Student: The site I'm looking at is a face built from helices, where greasy leucines, isoleucine and methionines sit among arginines and glutamines, with a short loop alongside. A binder has to cover the oil without stranding the charges. The target is a ferritin-like domain-containing protein from a Marinimicrobia bacterium.
Target sequence: MSNTNAPTVYTAADATGDYRDMLLRLMTRQLYAETATAEVFGRSIGVAPTWREKHLAAEFALEEAQHSQILCNLLTDLGEDPENLIANRPPAASFWSVDLDN
The binder is a nanobody, numbered straight along its chain.
Starting binder sequence: EVQLVESGGGLVQAGGSLRLSCAASGFSIRLSLLTWYRQAPGKEREWVAAILGESNIDYADSVKGRFTISRDNSKNTVYLQMNSLKPEDTAVYYCNVLRLSLYEPAKDYWGQGTQVTVSS

Predicted structure:
């Protein structure tokens, strides 16, 4: 089949200039959202009224944490410190409404 | 397995509008960065709009205020609404997916492109 559609392995070296700035903005905002969501599901375990609901909350918390780890790995490859980014996460309103450039 | 199909290109007069579509199959786009690129004759390919998740969006300065990226999860499709088109927007437009994974390196997938021609 056509080699023009073959996937290529992405590396941090491919991210330069304005494209790198865009990646950092999007990946950092997504990291903020995913880590915040994981924390919400984590806290909900204690207040969920049934074991079934507690179990679902734990599953969702794990899924969001796994998404967060993927973003941490990519951000680390791009030269950022994800633990520092998470520690300085801004209020939720600043990163969940991101289509405001128009 | 993974396929990206762009459509919606064509010829339009300056000031007009077009809507491009990129239909994805073979993967979940939840953890993917979807980017529209364009390449005009004699120029390097450049990104113009990107979306990660529902509302995590960015635009190149040259298209801000005129182009809008969006998605329809029920159709696994990403759109680029192009308004107030200028002759400078004439290019082949490409859909790109950067597919992220915990267990494998991230991979880029490209569509074949759709031509947009804006006449004076």
């Amino acid at each position: 089949m056509s080699n023009t559609n073959a996937p290529t392995v992405y590396t941090a070296a491919d991210a330069t200039g304005d494209y790198r700035d865009m990646l950092l903005r999007l990946m950092t905002r997504q990291l903020y959202a995913e880590t915040a969501t994981a924390e919400v599901f984590g806290r909900s375990i204690g207040v969920a009224p049934t074991w079934r609901e507690k179990h679902l909350a734990a599953e969702f918390a794990l899924e969001e944490a796994q998404h967060s780890q993927i973003l941490c790995n990519l951000l680390t490859d791009l030269g950022e410190d994800p633990e520092n980014l998470i520690a300085n996460r801004p209020p939720a309103a600043s990163f969940w409404s991101v289509d405001l450039d128009n | 397995e993974v396929q990206l199909v762009e459509s919606g290109g064509g010829l339009v007069q300056a000031g007009g509008s077009l809507r491009l579509s990129c239909a994805a199959s073979g993967f979940s786009i939840r953890l993917s960065l979807l980017t529209w690129y364009r390449q005009a004759p004699g120029k390097e390919r450049e990104w113009v709009a990107a979306i990660l998740g529902e509302s995590n969006i960015d635009y190149a300065d040259s298209v801000k205020g005129r182009f809008t990226i969006s998605r329809d999860n029920s159709k696994n499709t990403v759109y680029l609404q192009m308004n107030s088109l200028k002759p400078e927007d004439t290019a082949v437009y490409y859909c790109n997916v950067l597919r992220l994974s915990l267990y494998e390196p991230a991979k880029d997938y490209w569509g074949q492109g759709t031509q947009v021609t804006v006449s004076s």
How should I read the changes made to it?

Tutor: One at a time, each against the current lead, which at first is this starting design. Both the structures and the effects are computed, with no experiment behind them, so whether any of these designs really binds is unknown.

Student: The first variant carries three substitutions: L to V at position 31, D to H at 58 and Y to N at 109. In the lead, L31 in CDR1 touches the target's H67, D58 in CDR2 lies against M22 and L26 and forms a salt bridge with R25, and Y109 in CDR3 rests on P7. How does it bind compared with the lead?

Tutor: Much more weakly, by prediction, so the starting design stays the lead. The variant has no reliably modelled pose, so its new contacts can't be read. Losing the acid that faces R25 may contribute, but three changes came together and none can be singled out.

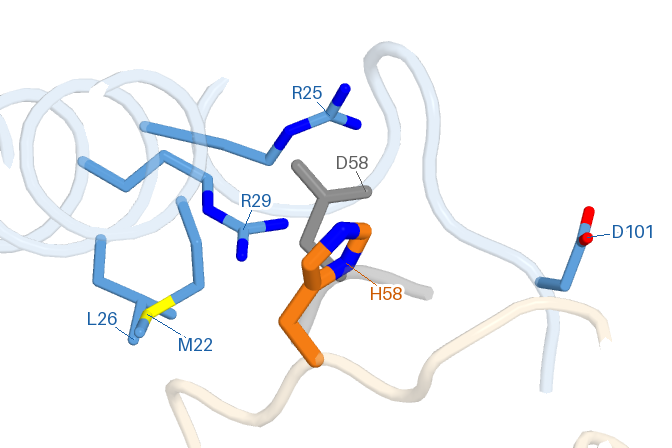
D to H at position 58, with the old side chain in gray, the new one in orange and target residues M22, R25, L26, R29 and D101 in blue. The close-ups each come from a single predicted structure, whose polar contacts are dashed; the text goes by what most predictions agree on, which may be fewer bonds.

Student: Next, N to G at position 56, Y to W at 59 and S to E at 101. N56 in CDR2 touches L26 and V98 and hydrogen-bonds to R29, Q30 and the backbone of L26. Y59 packs against N102 and hydrogen-bonds to it, while S101 in CDR3 only grazes I70. Does this variant show enhanced predicted affinity?

Tutor: No, diminished, and the lead is unchanged. G56 has only a faint contact with L26, W59 holds nothing steadily, and E101 grazes I70 as the serine did. The neighbouring I57 also loses its backbone hydrogen bond to R29. Glycine has no side chain with which to replace the asparagine's hydrogen bonds, a likely part of the loss, though the trio can't be separated.

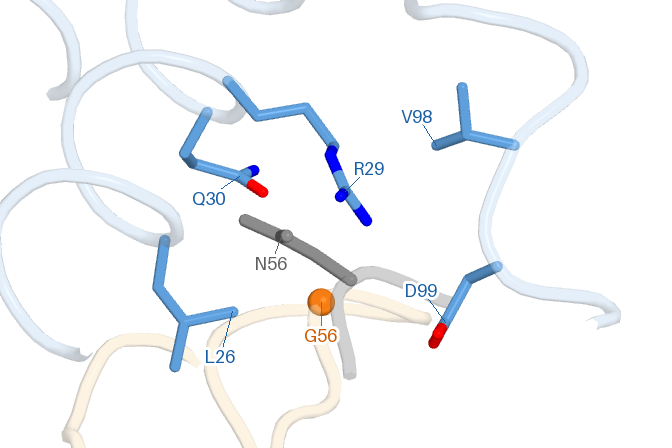
N to G at position 56, shown with target residues L26, R29, Q30, V98 and D99.

Student: What about a single substitution, L to Y at position 98? That CDR3 leucine packs against the target's Y10. Positive, negative or null?

Tutor: Negative, most likely, so the lead stays. Y98 reaches T11 instead and hydrogen-bonds to the backbone of A12. Meanwhile the binder's A106 and D108 lose their backbone hydrogen bonds to Y10 and T8, and K107 leaves P7. Perhaps the larger, more polar side chain disturbs how the rest of the loop sits.

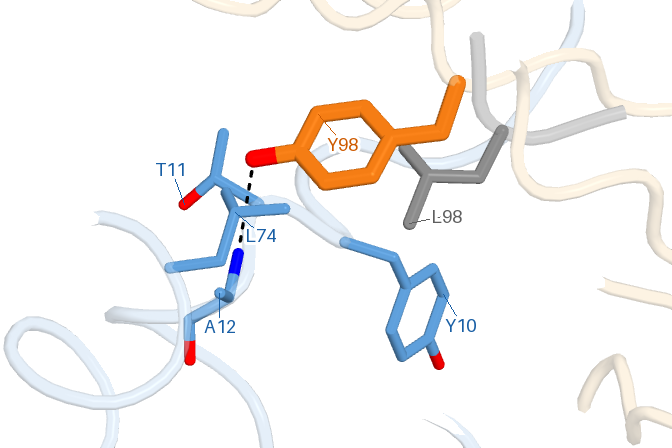
L to Y at position 98, shown with target residues Y10, T11, A12 and L74.

Student: Now L to F at position 31, where the CDR1 leucine touches only H67. If that were the only difference, would predicted binding remain the same?

Tutor: No, it would increase, and this variant becomes the current lead. F31 covers H67, I70 and L71. A few contacts vanish elsewhere: L52 with L26, N56 with V98, and K107 with P7. The likely gain is the broad, greasy ring, which covers more of the helix surface than leucine does.

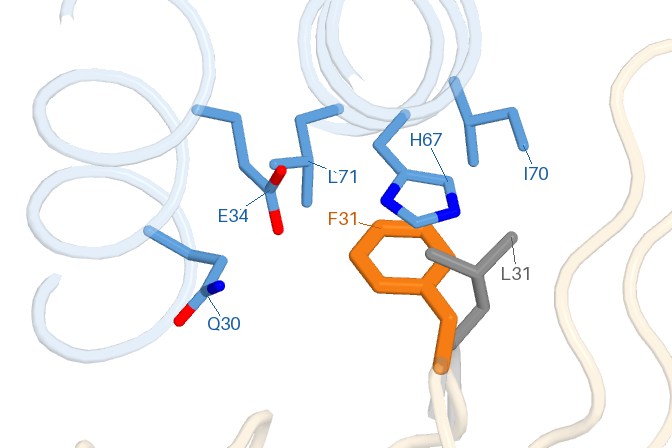
L to F at position 31, shown with target residues Q30, E34, H67, I70 and L71.

Student: With F31 in the lead, consider L to R at position 52. This CDR2 leucine packs against M27 and Q30. Does the substitution hurt or help?

Tutor: It hurts, and badly, according to the predictions; the lead keeps L52. No dependable pose emerges, so there are no new contacts to describe. A plausible reason is that a charged side chain is a poor replacement for a greasy one beside M27.

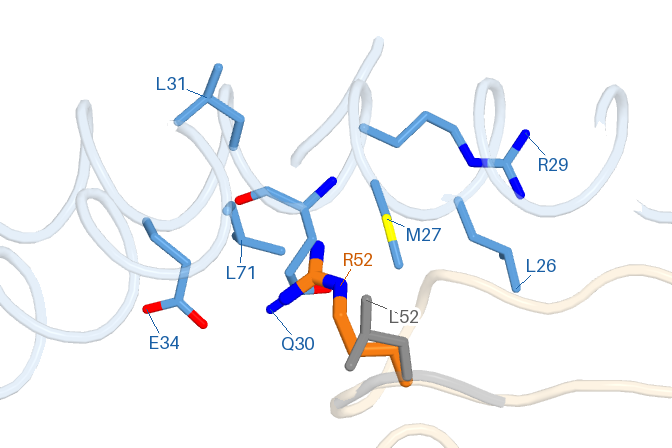
L to R at position 52, with the variant laid onto the earlier design's pose, near target residues L26, M27, R29, Q30, L31, E34 and L71.

Student: Then three together: F to L at position 31, S to R at 55 and L to F at 100. F31 covers H67, I70 and L71, S55 in CDR2 lightly meets V98, and L100 in CDR3 packs on I70 and L74. Would this variant hurt the binder's grip?

Tutor: Yes, it is expected to weaken binding, so the lead stands. L31 keeps only H67, and R55 just brushes W96. F100 adds M27 to I70 and L74, and L52 regains L26. The whole pose shifts as well, so the contacts don't show which substitution is responsible.

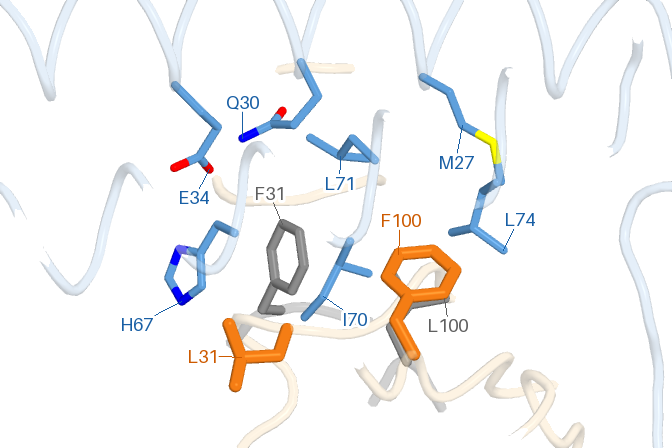
F to L at position 31 and L to F at position 100, shown with target residues M27, Q30, E34, H67, I70, L71 and L74.

Student: Next is D to E at position 58. The aspartate touches M22 and L26 and pairs with R25. How does this variant bind compared with the lead?

Tutor: More tightly, by prediction, and it becomes the new lead, carrying F31 and E58. E58 forms salt bridges with both R25 and R29 and still lies along M22 and L26. The pose shifts, L33 and L52 now touch L26, and K107 returns to P7. Glutamate has the same charge on a longer side chain, which probably lets it serve two arginines.

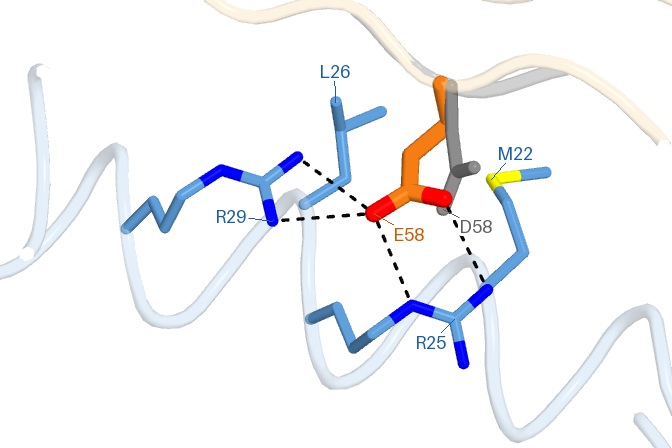
D to E at position 58, shown with target residues M22, R25, L26 and R29.

Student: On this lead, take F to L at position 31 alone, giving up a ring that touches H67, I70 and L71. Is predicted affinity enhanced?

Tutor: No, diminished; F31 stays in the lead. L31 keeps H67 but loses I70 and L71, while L100 picks up L74. The smaller side chain likely leaves greasy helix surface uncovered.

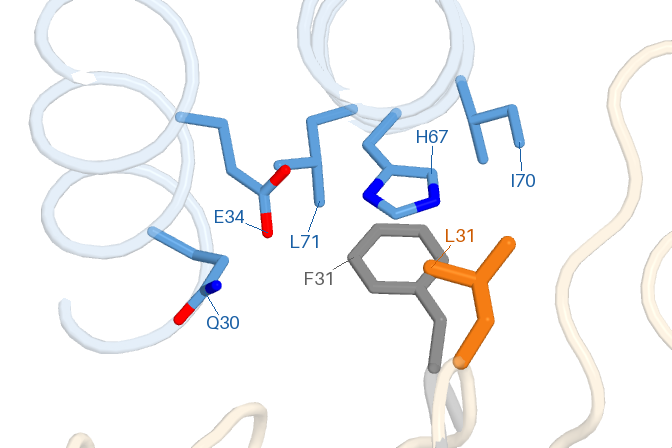
F to L at position 31, shown with target residues Q30, E34, H67, I70 and L71.

Student: Another trio: I to T at position 57, L to F at 100 and D to Y at 108. I57 in CDR2 hydrogen-bonds to R29 through its backbone, L100 packs on I70, and D108 in CDR3 makes a backbone-to-backbone hydrogen bond with T8. How would you rate it?

Tutor: Positive, most likely, and all three substitutions join F31 and E58 in the current lead. T57 keeps its backbone bond, and F100 touches L74 as well as I70. Y108 keeps the T8 bond, packs on Y10 and hydrogen-bonds to Y19. K107 also gains V9. The added aromatic surface may help, but the predictions don't divide the credit among the three.

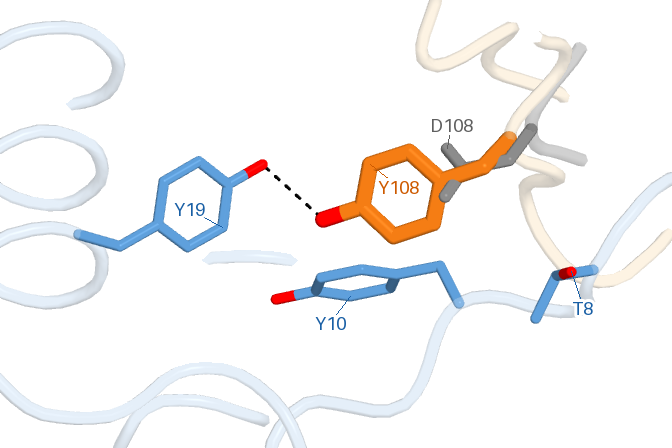
D to Y at position 108, shown with target residues T8, Y10 and Y19.

Student: Now that the lead has changed, try F to L at position 31 again, from the same three contacts, H67, I70 and L71. Would predicted binding remain the same?

Tutor: No, it would decrease, this time by a large margin, and the lead keeps F31. L31 holds only H67. In CDR3, L98 and A106 lose Y10 and P105 loses V9, though Y108 gains T11. Reduced greasy cover is again the likely starting point; the contacts don't say why the loop responds.

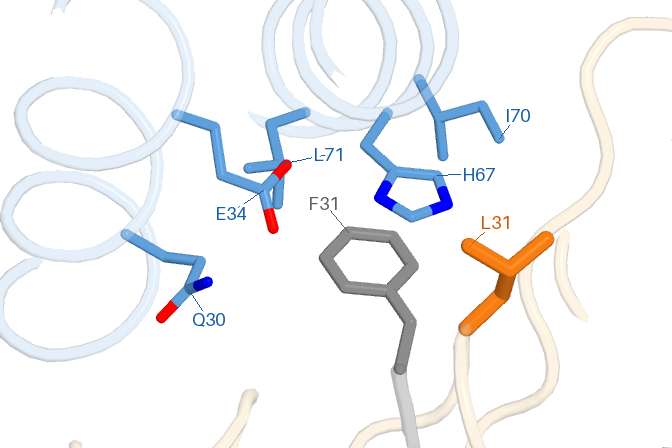
F to L at position 31 in the later lead, shown with target residues Q30, E34, H67, I70 and L71.

Student: Consider L to T at position 33, F to Y at 100 and Y to W at 108. L33 in CDR1 lightly touches Y19, L23 and L26, F100 packs on I70 and L74, and Y108 meets T8, Y10 and Y19 as you described. Does the set hurt or help?

Tutor: It hurts, with a large predicted loss, so the lead is unchanged. T33 makes only faint contacts with L23, L26 and M27, while Y100 keeps both of its partners. W108 packs on Y10 and Y19 but loses the hydrogen bonds to T8 and Y19, and K107 leaves V9. Those lost bonds may matter, but the set can't be untangled.

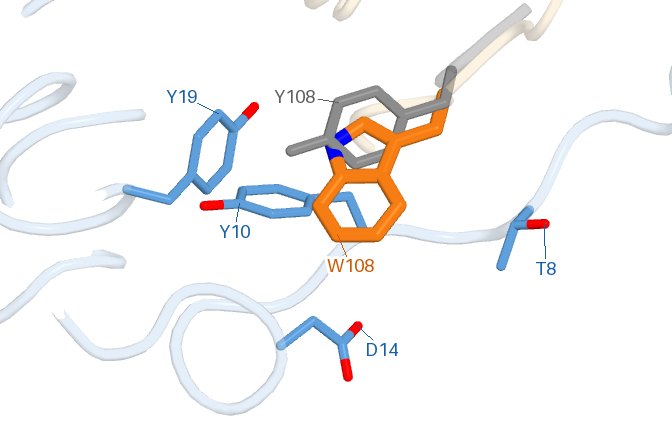
Y to W at position 108, shown with target residues T8, Y10, D14 and Y19.

Student: And F to S at position 31, L to S at 98 and L to W at 102? F31 covers H67, I70 and L71, L98 packs on Y10, and L102 in CDR3 packs on Q66, Q69 and I70. Would this hurt the grip?

Tutor: Yes, it is predicted to weaken binding severely; the lead remains. Neither serine keeps a steady contact, whereas W102 retains all three of L102's partners. P105 and K107 lose V9, Y108 loses its bond to Y19, and N56 gains V98. Two small polar side chains replacing greasy ones is the likeliest problem, though the variant doesn't isolate either.

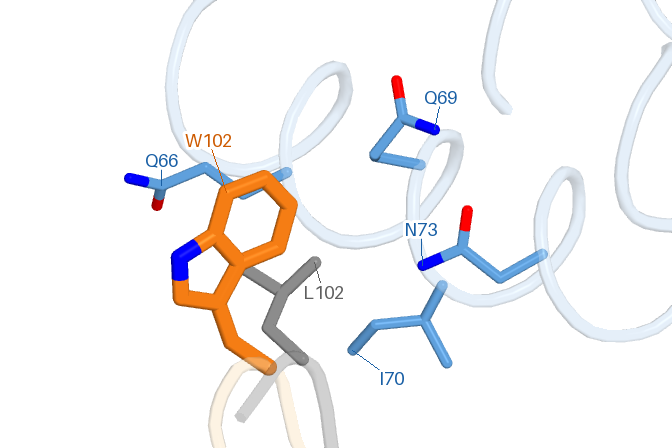
L to W at position 102, shown with target residues Q66, Q69, I70 and N73.

Student: Position 102 alone, then: L to D, replacing the leucine that packs on Q66, Q69 and I70. How does it compare with the lead?

Tutor: It is predicted to bind about as well, so it isn't carried forward and L102 stays. D102 only grazes I70. The contacts don't explain why so little is lost; this edge of the interface may simply contribute little.

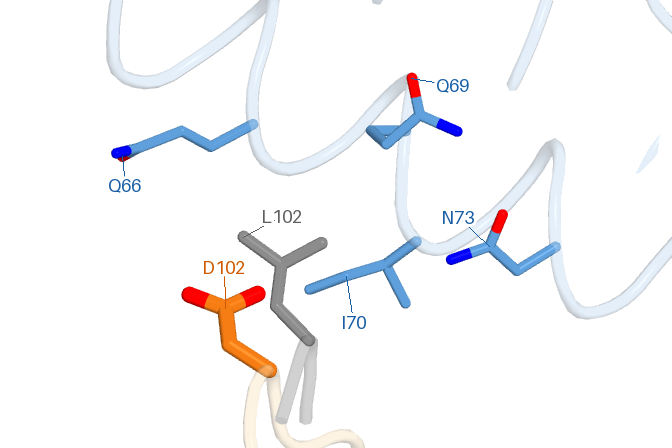
L to D at position 102, shown with target residues Q66, Q69, I70 and N73.

Student: What about S to V at position 101, where the serine barely meets I70? Is affinity enhanced?

Tutor: No, comparable, as far as the predictions can tell, and the lead keeps S101. V101 meets I70 just as lightly, while P105 loses V9. A side chain with so little contact probably has little influence.

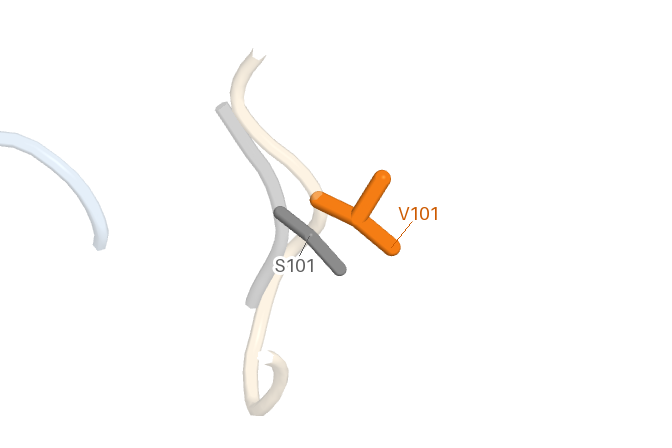
S to V at position 101, where no target residue is close enough to be drawn.

Student: Next, N to V at position 56. The asparagine packs on L26 and hydrogen-bonds to its backbone, to R29 and to Q30. Positive, negative or null?

Tutor: Negative, most likely, so N56 stays in the lead. V56 still packs on L26, R29 and Q30, but every one of those hydrogen bonds is gone. Valine's side chain can't form them, which is the probable cause.

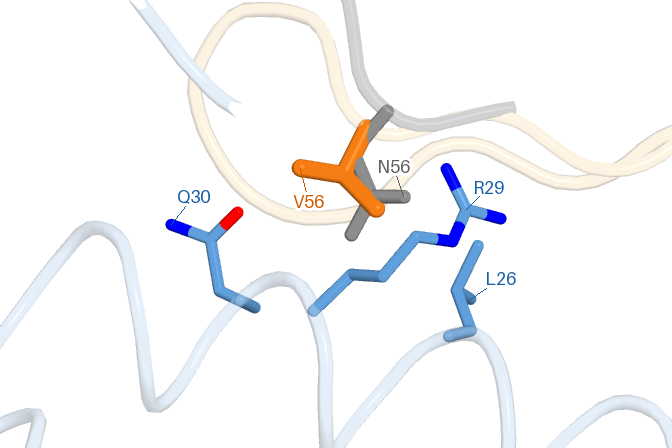
N to V at position 56, shown with target residues L26, R29 and Q30.

Student: Then T to D at position 57, A to G at 106 and Y to R at 109. T57 uses its backbone to bond R29, A106 packs on Y10 and pairs with it backbone to backbone, and Y109 rests on P7. Would predicted binding stay the same?

Tutor: No, it would decrease, and the lead stands. D57 keeps the backbone bond, G106 only grazes Y10 and T11, and R109 finds no steady partner. K107 loses P7, S55 gains a hydrogen bond to the backbone of S97, and the binder's E54 ends up near D99, a like charge. That repulsion may add to the loss, but no single substitution can be blamed.

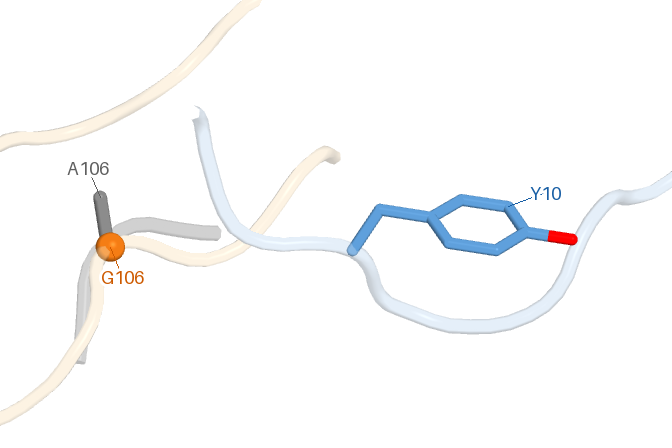
A to G at position 106, shown with target residue Y10.

Student: How about S to G at position 55, N to H at 56 and Y to Q at 109? S55 lightly touches S97, N56 has its bonds to L26, R29 and Q30, and Y109 packs on P7. Hurts or helps?

Tutor: Hurts, and by a wide predicted margin; the lead is unchanged. G55 and Q109 hold nothing steadily. H56 packs on R29 and Q30 and hydrogen-bonds to Q30 and the backbone of F95, but loses L26. L98 also leaves Y10, and K107 leaves P7 and V9. Histidine's different shape may not replace asparagine's bonding, though the other two changes cloud that reading.

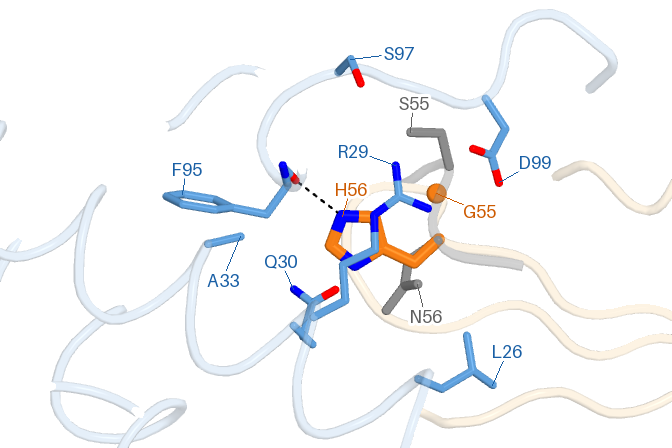
N to H at position 56 and S to G at position 55, shown with target residues L26, R29, Q30, A33, F95, S97 and D99.

Student: And F to L at position 31 with S to R at 55 and A to S at 106? F31 covers H67, I70 and L71, S55 brushes S97, and A106 packs on Y10 and pairs with its backbone. Would that hurt the grip?

Tutor: Yes, it is expected to weaken binding greatly, so the lead holds. L31 keeps only H67, R55 has no steady contact, and S106 merely grazes Y10, T11 and L74. L98 loses Y10 too. Shrinking the ring at 31 probably contributes, since that change alone is also predicted to weaken binding, but the other two shares are unknown.

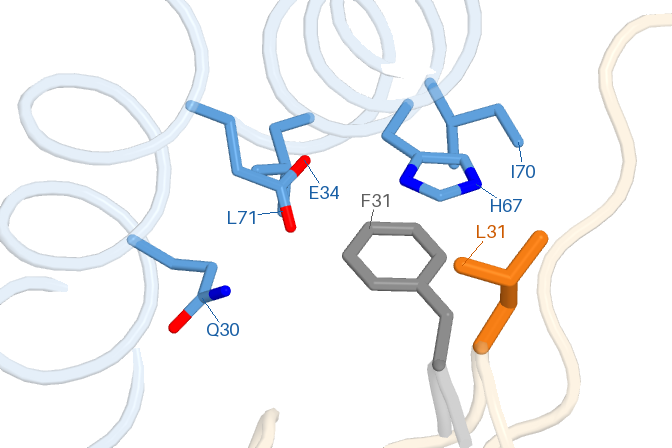
F to L at position 31, in the variant that also changes positions 55 and 106, shown with target residues Q30, E34, H67, I70 and L71.

Student: So which design is the overall best?

Tutor: The lead that carries F31, T57, E58, F100 and Y108. It is predicted to bind far better than the starting design, and its interface is modelled with confidence.
Best binder sequence: EVQLVESGGGLVQAGGSLRLSCAASGFSIRFSLLTWYRQAPGKEREWVAAILGESNTEYADSVKGRFTISRDNSKNTVYLQMNSLKPEDTAVYYCNVLRFSLYEPAKYYWGQGTQVTVSS

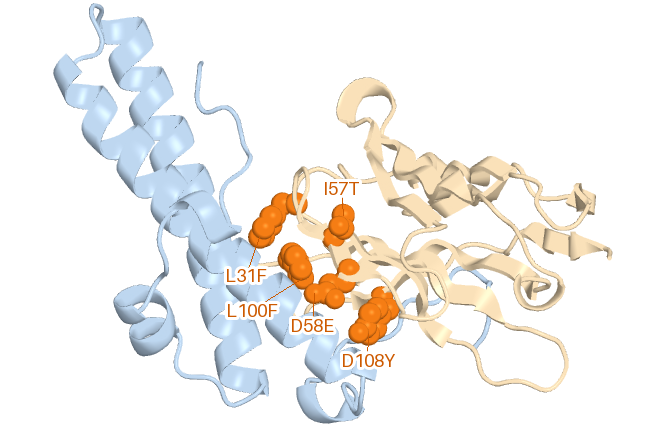
The whole final complex, with the target in pale blue, the binder in pale orange and the side chains that differ from the start as orange spheres.

Student: What does this target want from a binder, then?

Tutor: The predictions favor a large aromatic at 31, over H67, I70 and L71; going back to leucine is unfavorable every time. They favor an acid at 58 facing R25 and R29, with glutamate ahead of aspartate. At 56 they favor asparagine, whose hydrogen bonds valine can't replace; glycine and histidine also fare poorly, though only in company. Positions 52 and 98 want a greasy leucine, against M27 and Q30 and against Y10. Arginine at 52 and tyrosine at 98 are both unfavorable on their own.

Student: And where is the evidence thinner?

Tutor: F100 and Y108 arrived together with T57, so their separate worth is open. At 57, the backbone bond to R29 survives isoleucine, threonine and aspartate alike. Keeping A106 and Y109 looks prudent, but their replacements were only seen in groups. Positions 101 and 102 seem tolerant, since valine and aspartate there change little. Above all, avoid putting charge into the oily patch by M27, shrinking the ring at 31, or removing the hydrogen bonds at 56.